Mutating a minibinder against a bacterial DUF2958 protein

The target is a bacterial protein containing a DUF2958 domain. Its binding site spans strands, loops and helices, and mixes aromatic side chains with acidic ones.

Target sequence: MELMTREITHKAQEQYSLGSDMDNQFIVAKFFDPCGTWTWYLMNQDPDDSDYLWGIVNGNEIEVGSFSLSDLQNYKGSLGIGIERDLYFMPIKATELWNKLLRGEYI

Starting binder, 68 residues: QRPPDQAESKAIHRALKADPELLARYRRLVAAGDEDGQRAILRDIFAGHGYNPDDYEFKPSFLERIAR

None of these binders has been made or tested, so every structure and outcome is computed. At the start, the binder's first helix lies against target Tyr16, Tyr52 and Trp54, beside Asp46 and Asp49. Its fourth helix meets target Trp38, Trp40, Asp71 and Tyr75. Each candidate mutates the working design, meaning the best binder so far, and its mutations are kept only if predicted binding improves.

Candidate 1. E64P puts proline in the fourth helix, replacing a glutamate with no lasting target contact. After this mutation, predicted affinity is about the same, so it is not kept. The proline rests against target Trp38, Trp40 and Tyr75, but binder Arg65 leaves target Trp38, and the gain and loss may cancel.

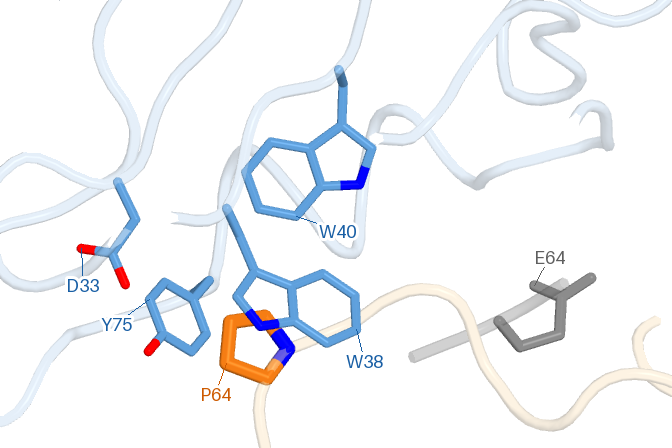
E64P near target Trp38, Trp40 and Tyr75, with the old binder overlaid on the new pose, the old side chain gray, the new one orange and target residues blue. Each close-up shows one of several predicted models, with close polar atoms joined by dashes; only those that persist from model to model count as bonds in the text.

Candidate 2. R14D/L42Q changes residues in the first and third helices, neither in steady contact with the target. We'd expect this variant to bind more strongly, and it becomes the working design. Binder Gln42 makes no lasting contact, and Asp14 sits near the like-charged target Asp49. Elsewhere, binder Gln6 gains a hydrogen bond to the backbone of target Tyr16, and binder Phe62 and Leu63 meet target Trp38 and Tyr75, respectively. These gains may outweigh the losses, which include binder Lys10's salt bridge to target Asp49. Neither mutation can be credited alone.

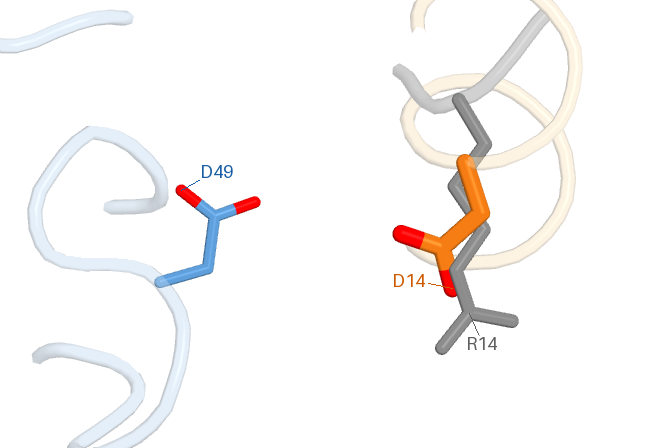
R14D beside target Asp49.

Candidate 3. L63F enlarges a fourth-helix leucine that lies against target Trp40, Asp71 and Tyr75. Assessed for binding, the variant is predicted to roughly match the working design, which stays. Phenylalanine keeps those partners and adds target Leu72, while binder Lys59 slips off target Glu63. The extra bulk seems tolerated without benefit.

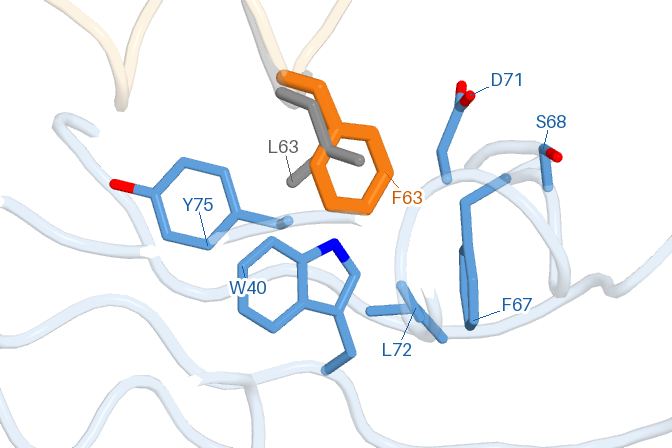
L63F among target Trp40, Asp71, Leu72 and Tyr75.

Candidate 4. R27K replaces a second-helix arginine that only grazes target Asp71. After this mutation, computed affinity is higher, and it is carried forward. The lysine has no steady partner, but binder Phe62 moves from target Val57, Glu63 and Gly65 to Trp40, Asp71 and Leu72. The benefit may be indirect, since tryptophan and leucine offer a phenyl ring good nonpolar packing.

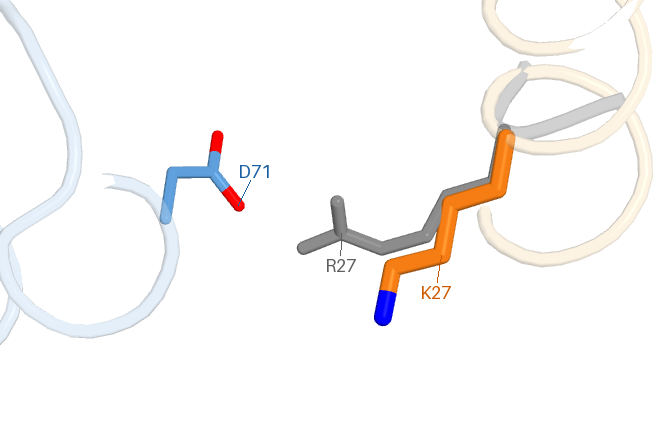
R27K with target Asp71.

Candidate 5. H13Y changes a first-helix histidine that hydrogen-bonds to target Asp49 and leans on Tyr52. We'd expect weaker binding than the working design's. Tyrosine touches both, but its hydrogen bond goes to target Asp51, and binder Phe62 returns toward its earlier position by target Val57 and Glu63. The shorter histidine probably fits this acidic loop better.

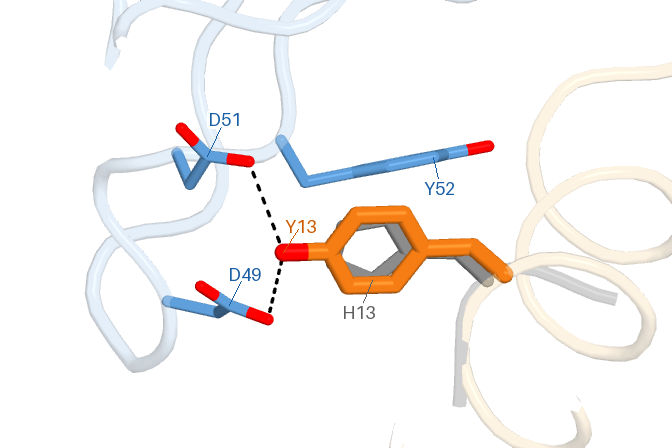
H13Y with target Asp49, Asp51 and Tyr52.

Candidate 6. Q6V replaces a first-helix glutamine nestled against target Tyr16, Gly19 and Trp54, with hydrogen bonds to target Asn44 and the Tyr16 backbone. When binding is modelled, the variant falls short of the working design. Valine keeps the packing and the backbone hydrogen bonds to target Ser20 and Tyr52, but cannot replace the amide's bonds, a likely cost. Binder Phe62 also moves back.

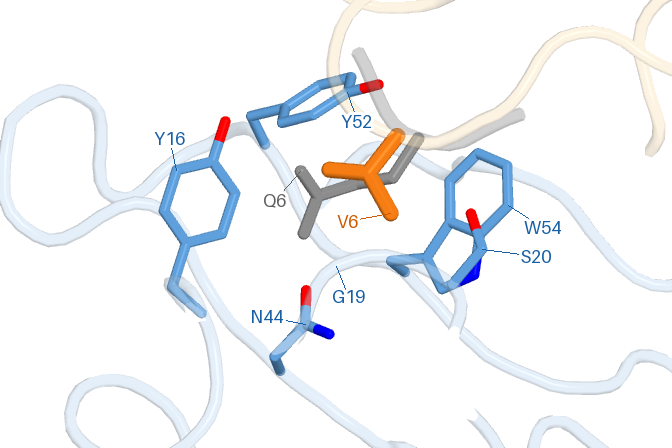
Q6V among target Tyr16, Ser20, Asn44 and Trp54.

Candidate 7. Q6L gives the same glutamine's place to leucine, which is closer in size. After this mutation, predicted affinity is lower. Leucine fits against target Tyr16, Gly19, Tyr52 and Trp54, yet the amide's bonds are again missing and binder Phe62 shifts back. Filling the space appears insufficient.

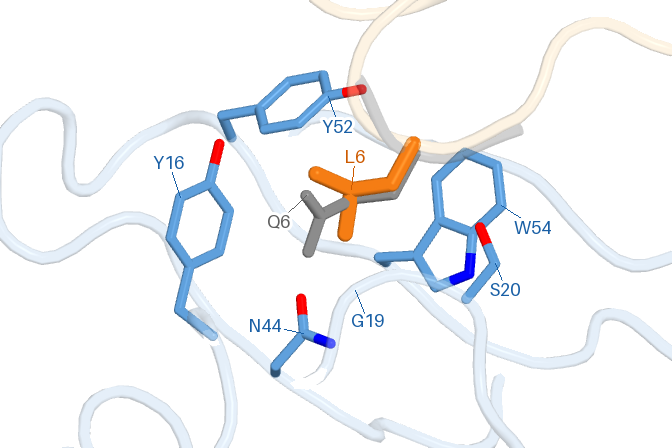
Q6L among target Tyr16, Asn44, Tyr52 and Trp54.

Candidate 8. Q6F/I45V makes that glutamine aromatic and trims a third-helix isoleucine with no regular target contact. For this pair, we'd expect binding weaker than the working design's. Binder Val45 gains no partner, while Phe6 touches target Tyr16, Gly19 and Trp54 but loses even the backbone hydrogen bonds. This fits a need for glutamine, although I45V may contribute.

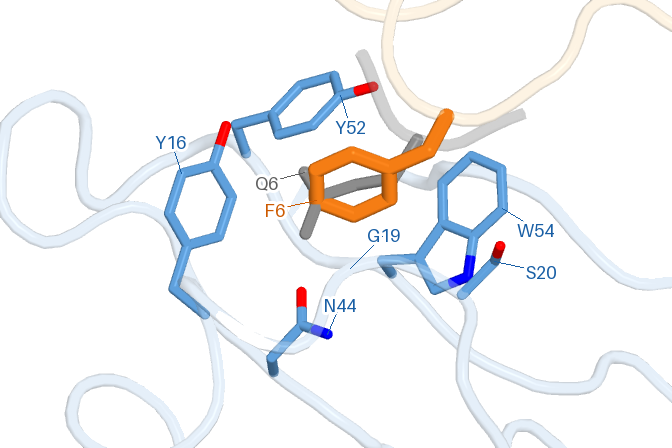
Q6F among target Tyr16, Gly19, Asn44 and Trp54.

Candidate 9. P4L/K17H changes a loop proline that brushes target Trp54 and a first-helix lysine salt-bridged to target Asp49. In predicted binding, the variant trails the working design. Leucine makes similarly faint contact, histidine loses the bridge, and binder Phe62 moves back. Histidine is mostly uncharged and so a poorer partner for aspartate, but either mutation could be responsible.

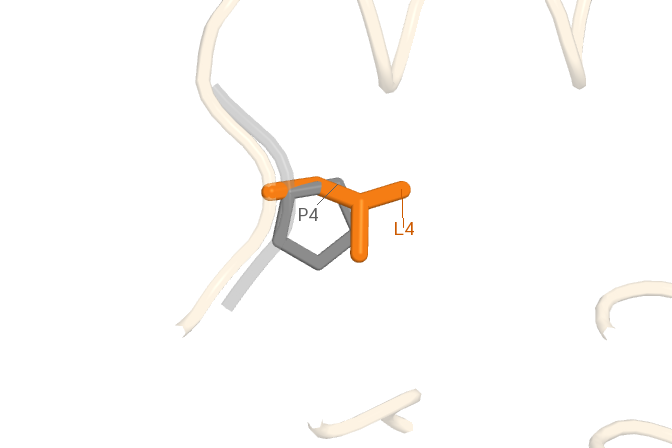
P4L, with no target residue close enough to draw.

Candidate 10. K59R changes a loop lysine that forms a salt bridge with target Glu61. After the swap, modelled affinity is lower. Arginine pairs with target Glu63 instead, and binder Phe62 returns to its earlier position. Preserving charge apparently does not preserve the local geometry.

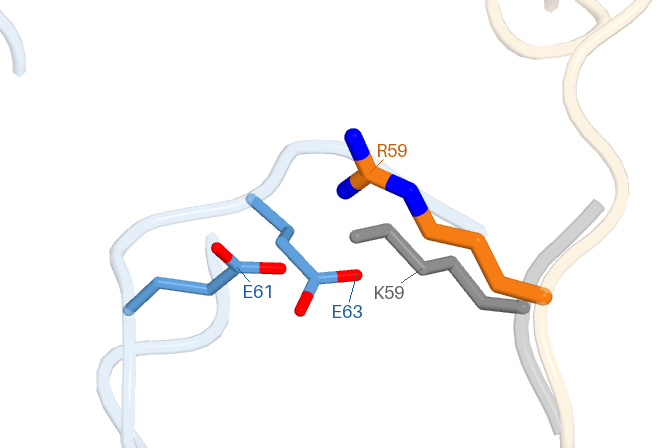
K59R with target Glu61 and Glu63.

Candidate 11. I66T alters a fourth-helix isoleucine seated against target Asp33, Trp38, Trp40 and Tyr75. We'd expect this variant to bind less tightly than the working design. Threonine gains a backbone hydrogen bond to target Tyr75 but stays packed only against Trp38, and binder Phe62 shifts back. A smaller, polar side chain probably covers this aromatic patch poorly.

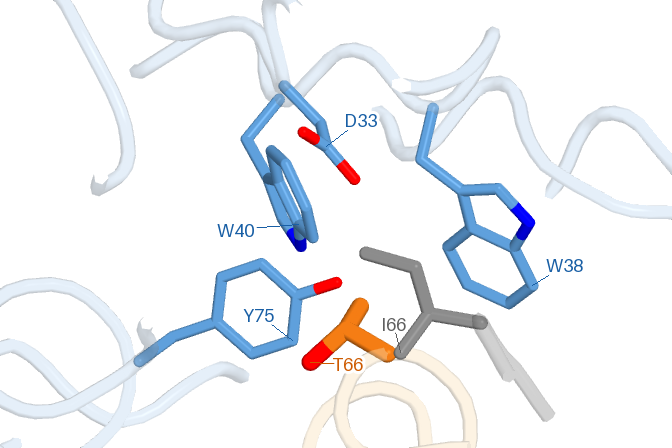
I66T among target Asp33, Trp38, Trp40 and Tyr75.

Candidate 12. D14N/I66R neutralizes the aspartate near target Asp49 and puts a charge in place of that same isoleucine. Assessed against the working design, the variant is predicted to bind more weakly. Asparagine only skims target Asp49. Arginine bridges to target Asp33 and touches Trp38, but gives up Trp40 and Tyr75. Lost nonpolar packing may outweigh better charge pairing, though the two mutations are not separated.

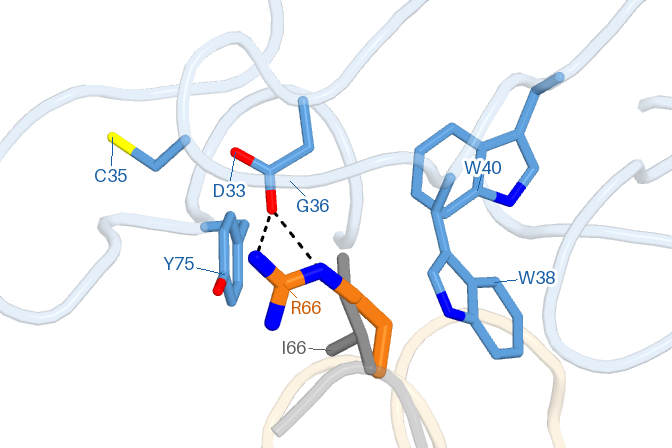
I66R among target Asp33, Trp38, Trp40 and Tyr75.

Candidate 13. K10M replaces a first-helix lysine that bridges to target Asp46 and meets Tyr52 through packing and a backbone hydrogen bond. After this mutation, predicted affinity is far lower. Methionine retains only the packing, and binder Gln6 loses its bond to target Tyr16. Since methionine has a similar shape, the missing charge is the likely cause.

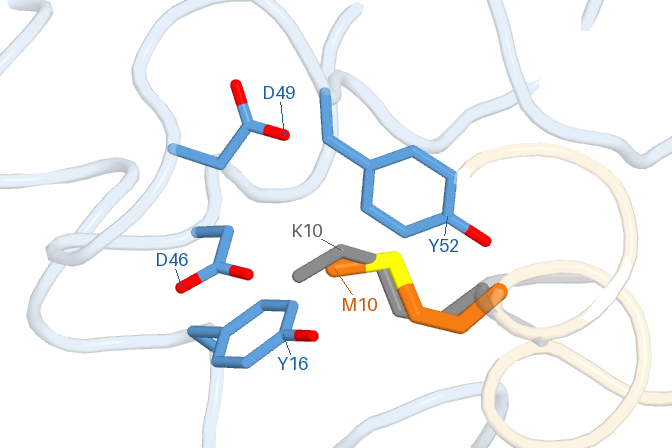
K10M with target Tyr16, Asp46, Asp49 and Tyr52.

Candidate 14. P4L now appears alone, at the proline that brushes target Trp54. We'd expect binding weaker than the working design's, even with binder Lys17 intact. Leucine also scarcely reaches target Trp54, so local contacts do not explain the result. Binder Phe62 moves back, and the loss of proline's rigidity may also matter.

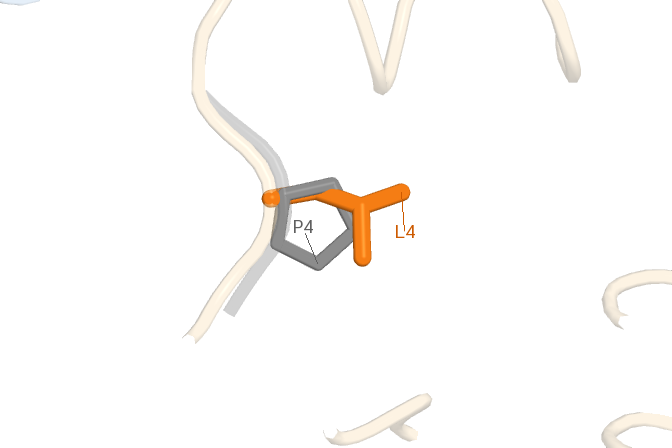
P4L as a single mutation, with no target residue near enough to show.

Candidate 15. D14P/F62P puts prolines in the first and fourth helices, replacing the aspartate near target Asp49 and the ring lying against target Trp38, Trp40, Asp71 and Leu72. In computed binding, the variant falls far below the working design. No reliable pose emerges, so its contacts are unknown. Either proline could disrupt its helix, and losing the ring may add to the cost.

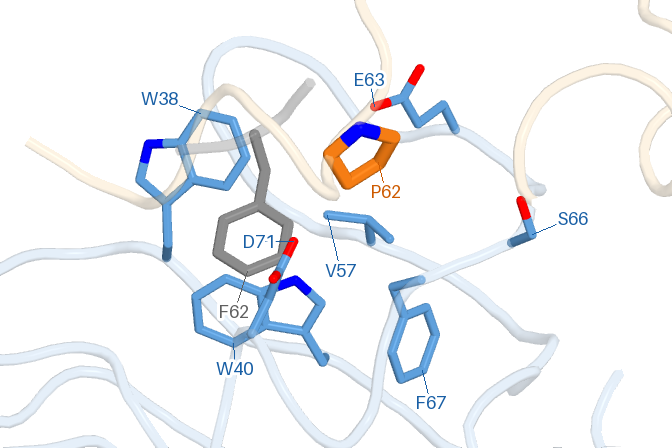
F62P with target Trp38, Trp40, Val57 and Asp71.

Candidate 16. S9F enlarges a first-helix serine in faint contact with target Tyr52, Trp54 and Ser66. After this mutation, expected affinity is lower. The new ring settles against target Trp54 and Ser66, but binder Phe62 reverts to its earlier position. Added bulk here may disturb the fit elsewhere.

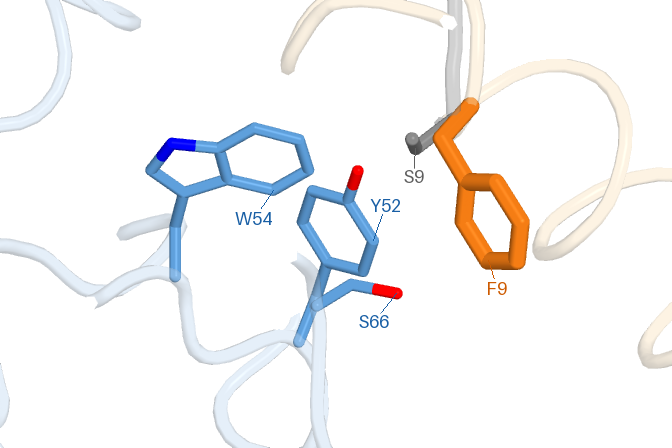
S9F with target Tyr52, Trp54 and Ser66.

Candidate 17. E64D shortens the fourth-helix glutamate that has no steady target partner. We'd expect stronger binding, and the mutation joins the working design. Aspartate has no partner either, but neighboring binder Arg65 gains a backbone hydrogen bond to target Asn60. A local adjustment of the helix may explain the gain.

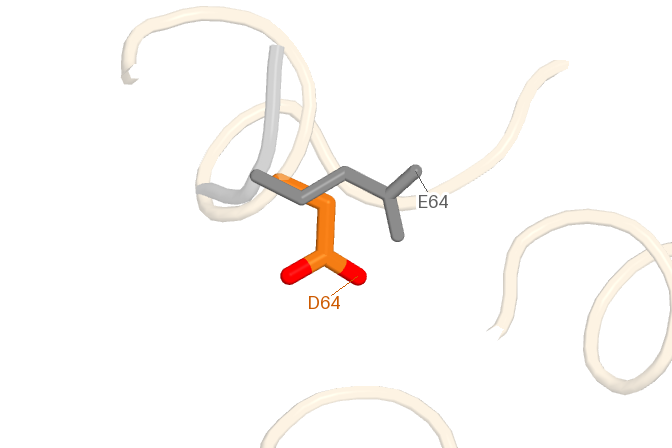
E64D, with no target residue within drawing range.

Candidate 18. K10Y/I66R replaces the lysine paired with target Asp46 and the isoleucine on the aromatic patch. Assessed for binding, the variant is predicted to be far weaker than the working design. Tyrosine keeps the contacts with target Tyr52 but loses the salt bridge, while arginine only grazes target Thr37 and Trp38. Both losses plausibly contribute.

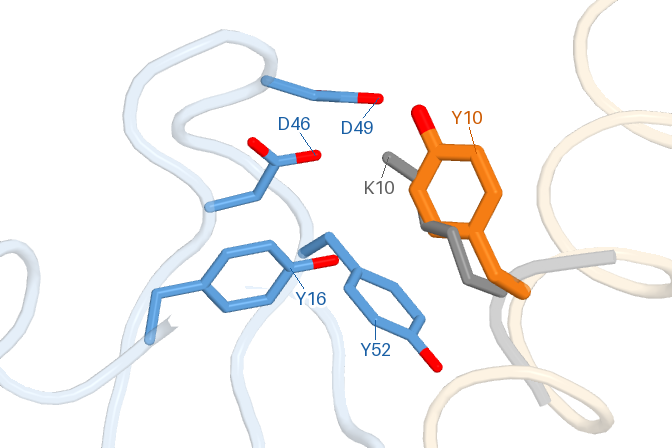
K10Y with target Tyr16, Asp46, Asp49 and Tyr52.

Candidate 19. K59Y/F62Y changes the loop lysine, now only lightly touching target Glu61 and Glu63, and the phenylalanine against target Trp38, Trp40, Asp71 and Leu72. After these mutations, computed affinity is far lower. Binder Tyr59 rests on target Glu63, and binder Tyr62 lies along target Val57, Glu63, Gly65, Ser66 and Phe67. Binder Leu63 leaves target Tyr75, and the bond to target Asn60 is lost. The added hydroxyl may not suit the phenylalanine's site, but its effect is not isolated.

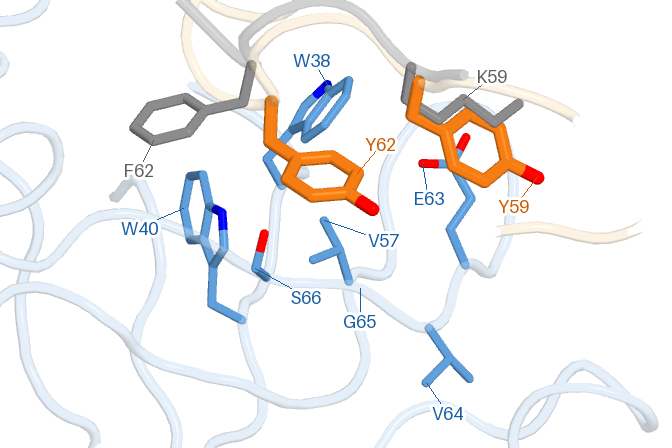
K59Y/F62Y with target Trp38, Trp40, Val57 and Glu63.

The best design overall is candidate 17, which carries R14D/R27K/L42Q/E64D and is predicted to bind far more strongly than the start, with a confidently modelled interface.

Final sequence: QRPPDQAESKAIHDALKADPELLARYKRLVAAGDEDGQRAIQRDIFAGHGYNPDDYEFKPSFLDRIAR

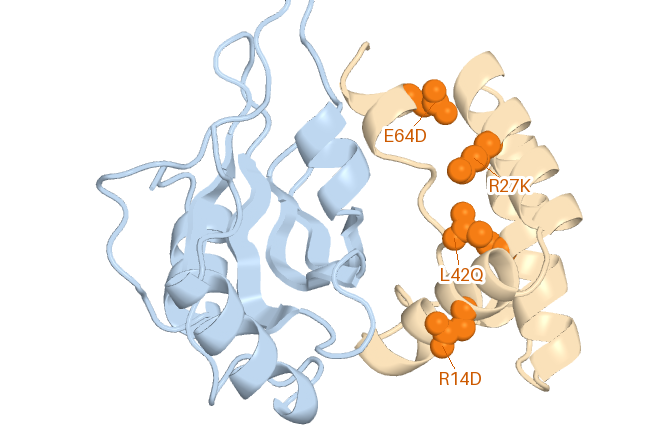
The final complex, with the target pale blue, the binder pale orange and the side chains of R14D/R27K/L42Q/E64D as orange spheres.

On the binder's first helix, the predictions favor precise polar chemistry: Gln6 to hydrogen-bond with target Asn44 and Tyr16, Lys10 to pair with target Asp46, and His13, probably with Lys17, to meet target Asp49. They also favor keeping binder Pro4, Lys59 and a small Ser9. On the fourth helix they favor nonpolar side chains, namely Phe62, leucine or phenylalanine at 63, and Ile66, which together cover target Trp38, Trp40, Leu72 and Tyr75.

The predicted gains come from positions with little direct contact, and seem to work by settling these main contacts. Binder Phe62 leaves target Trp40 in many variants with weaker predicted binding, though that shift is not a proven cause. The predictions argue against replacing the polar anchors with hydrophobic groups, making binder position 66 polar or charged, and accepting a new contact at the expense of the existing fit.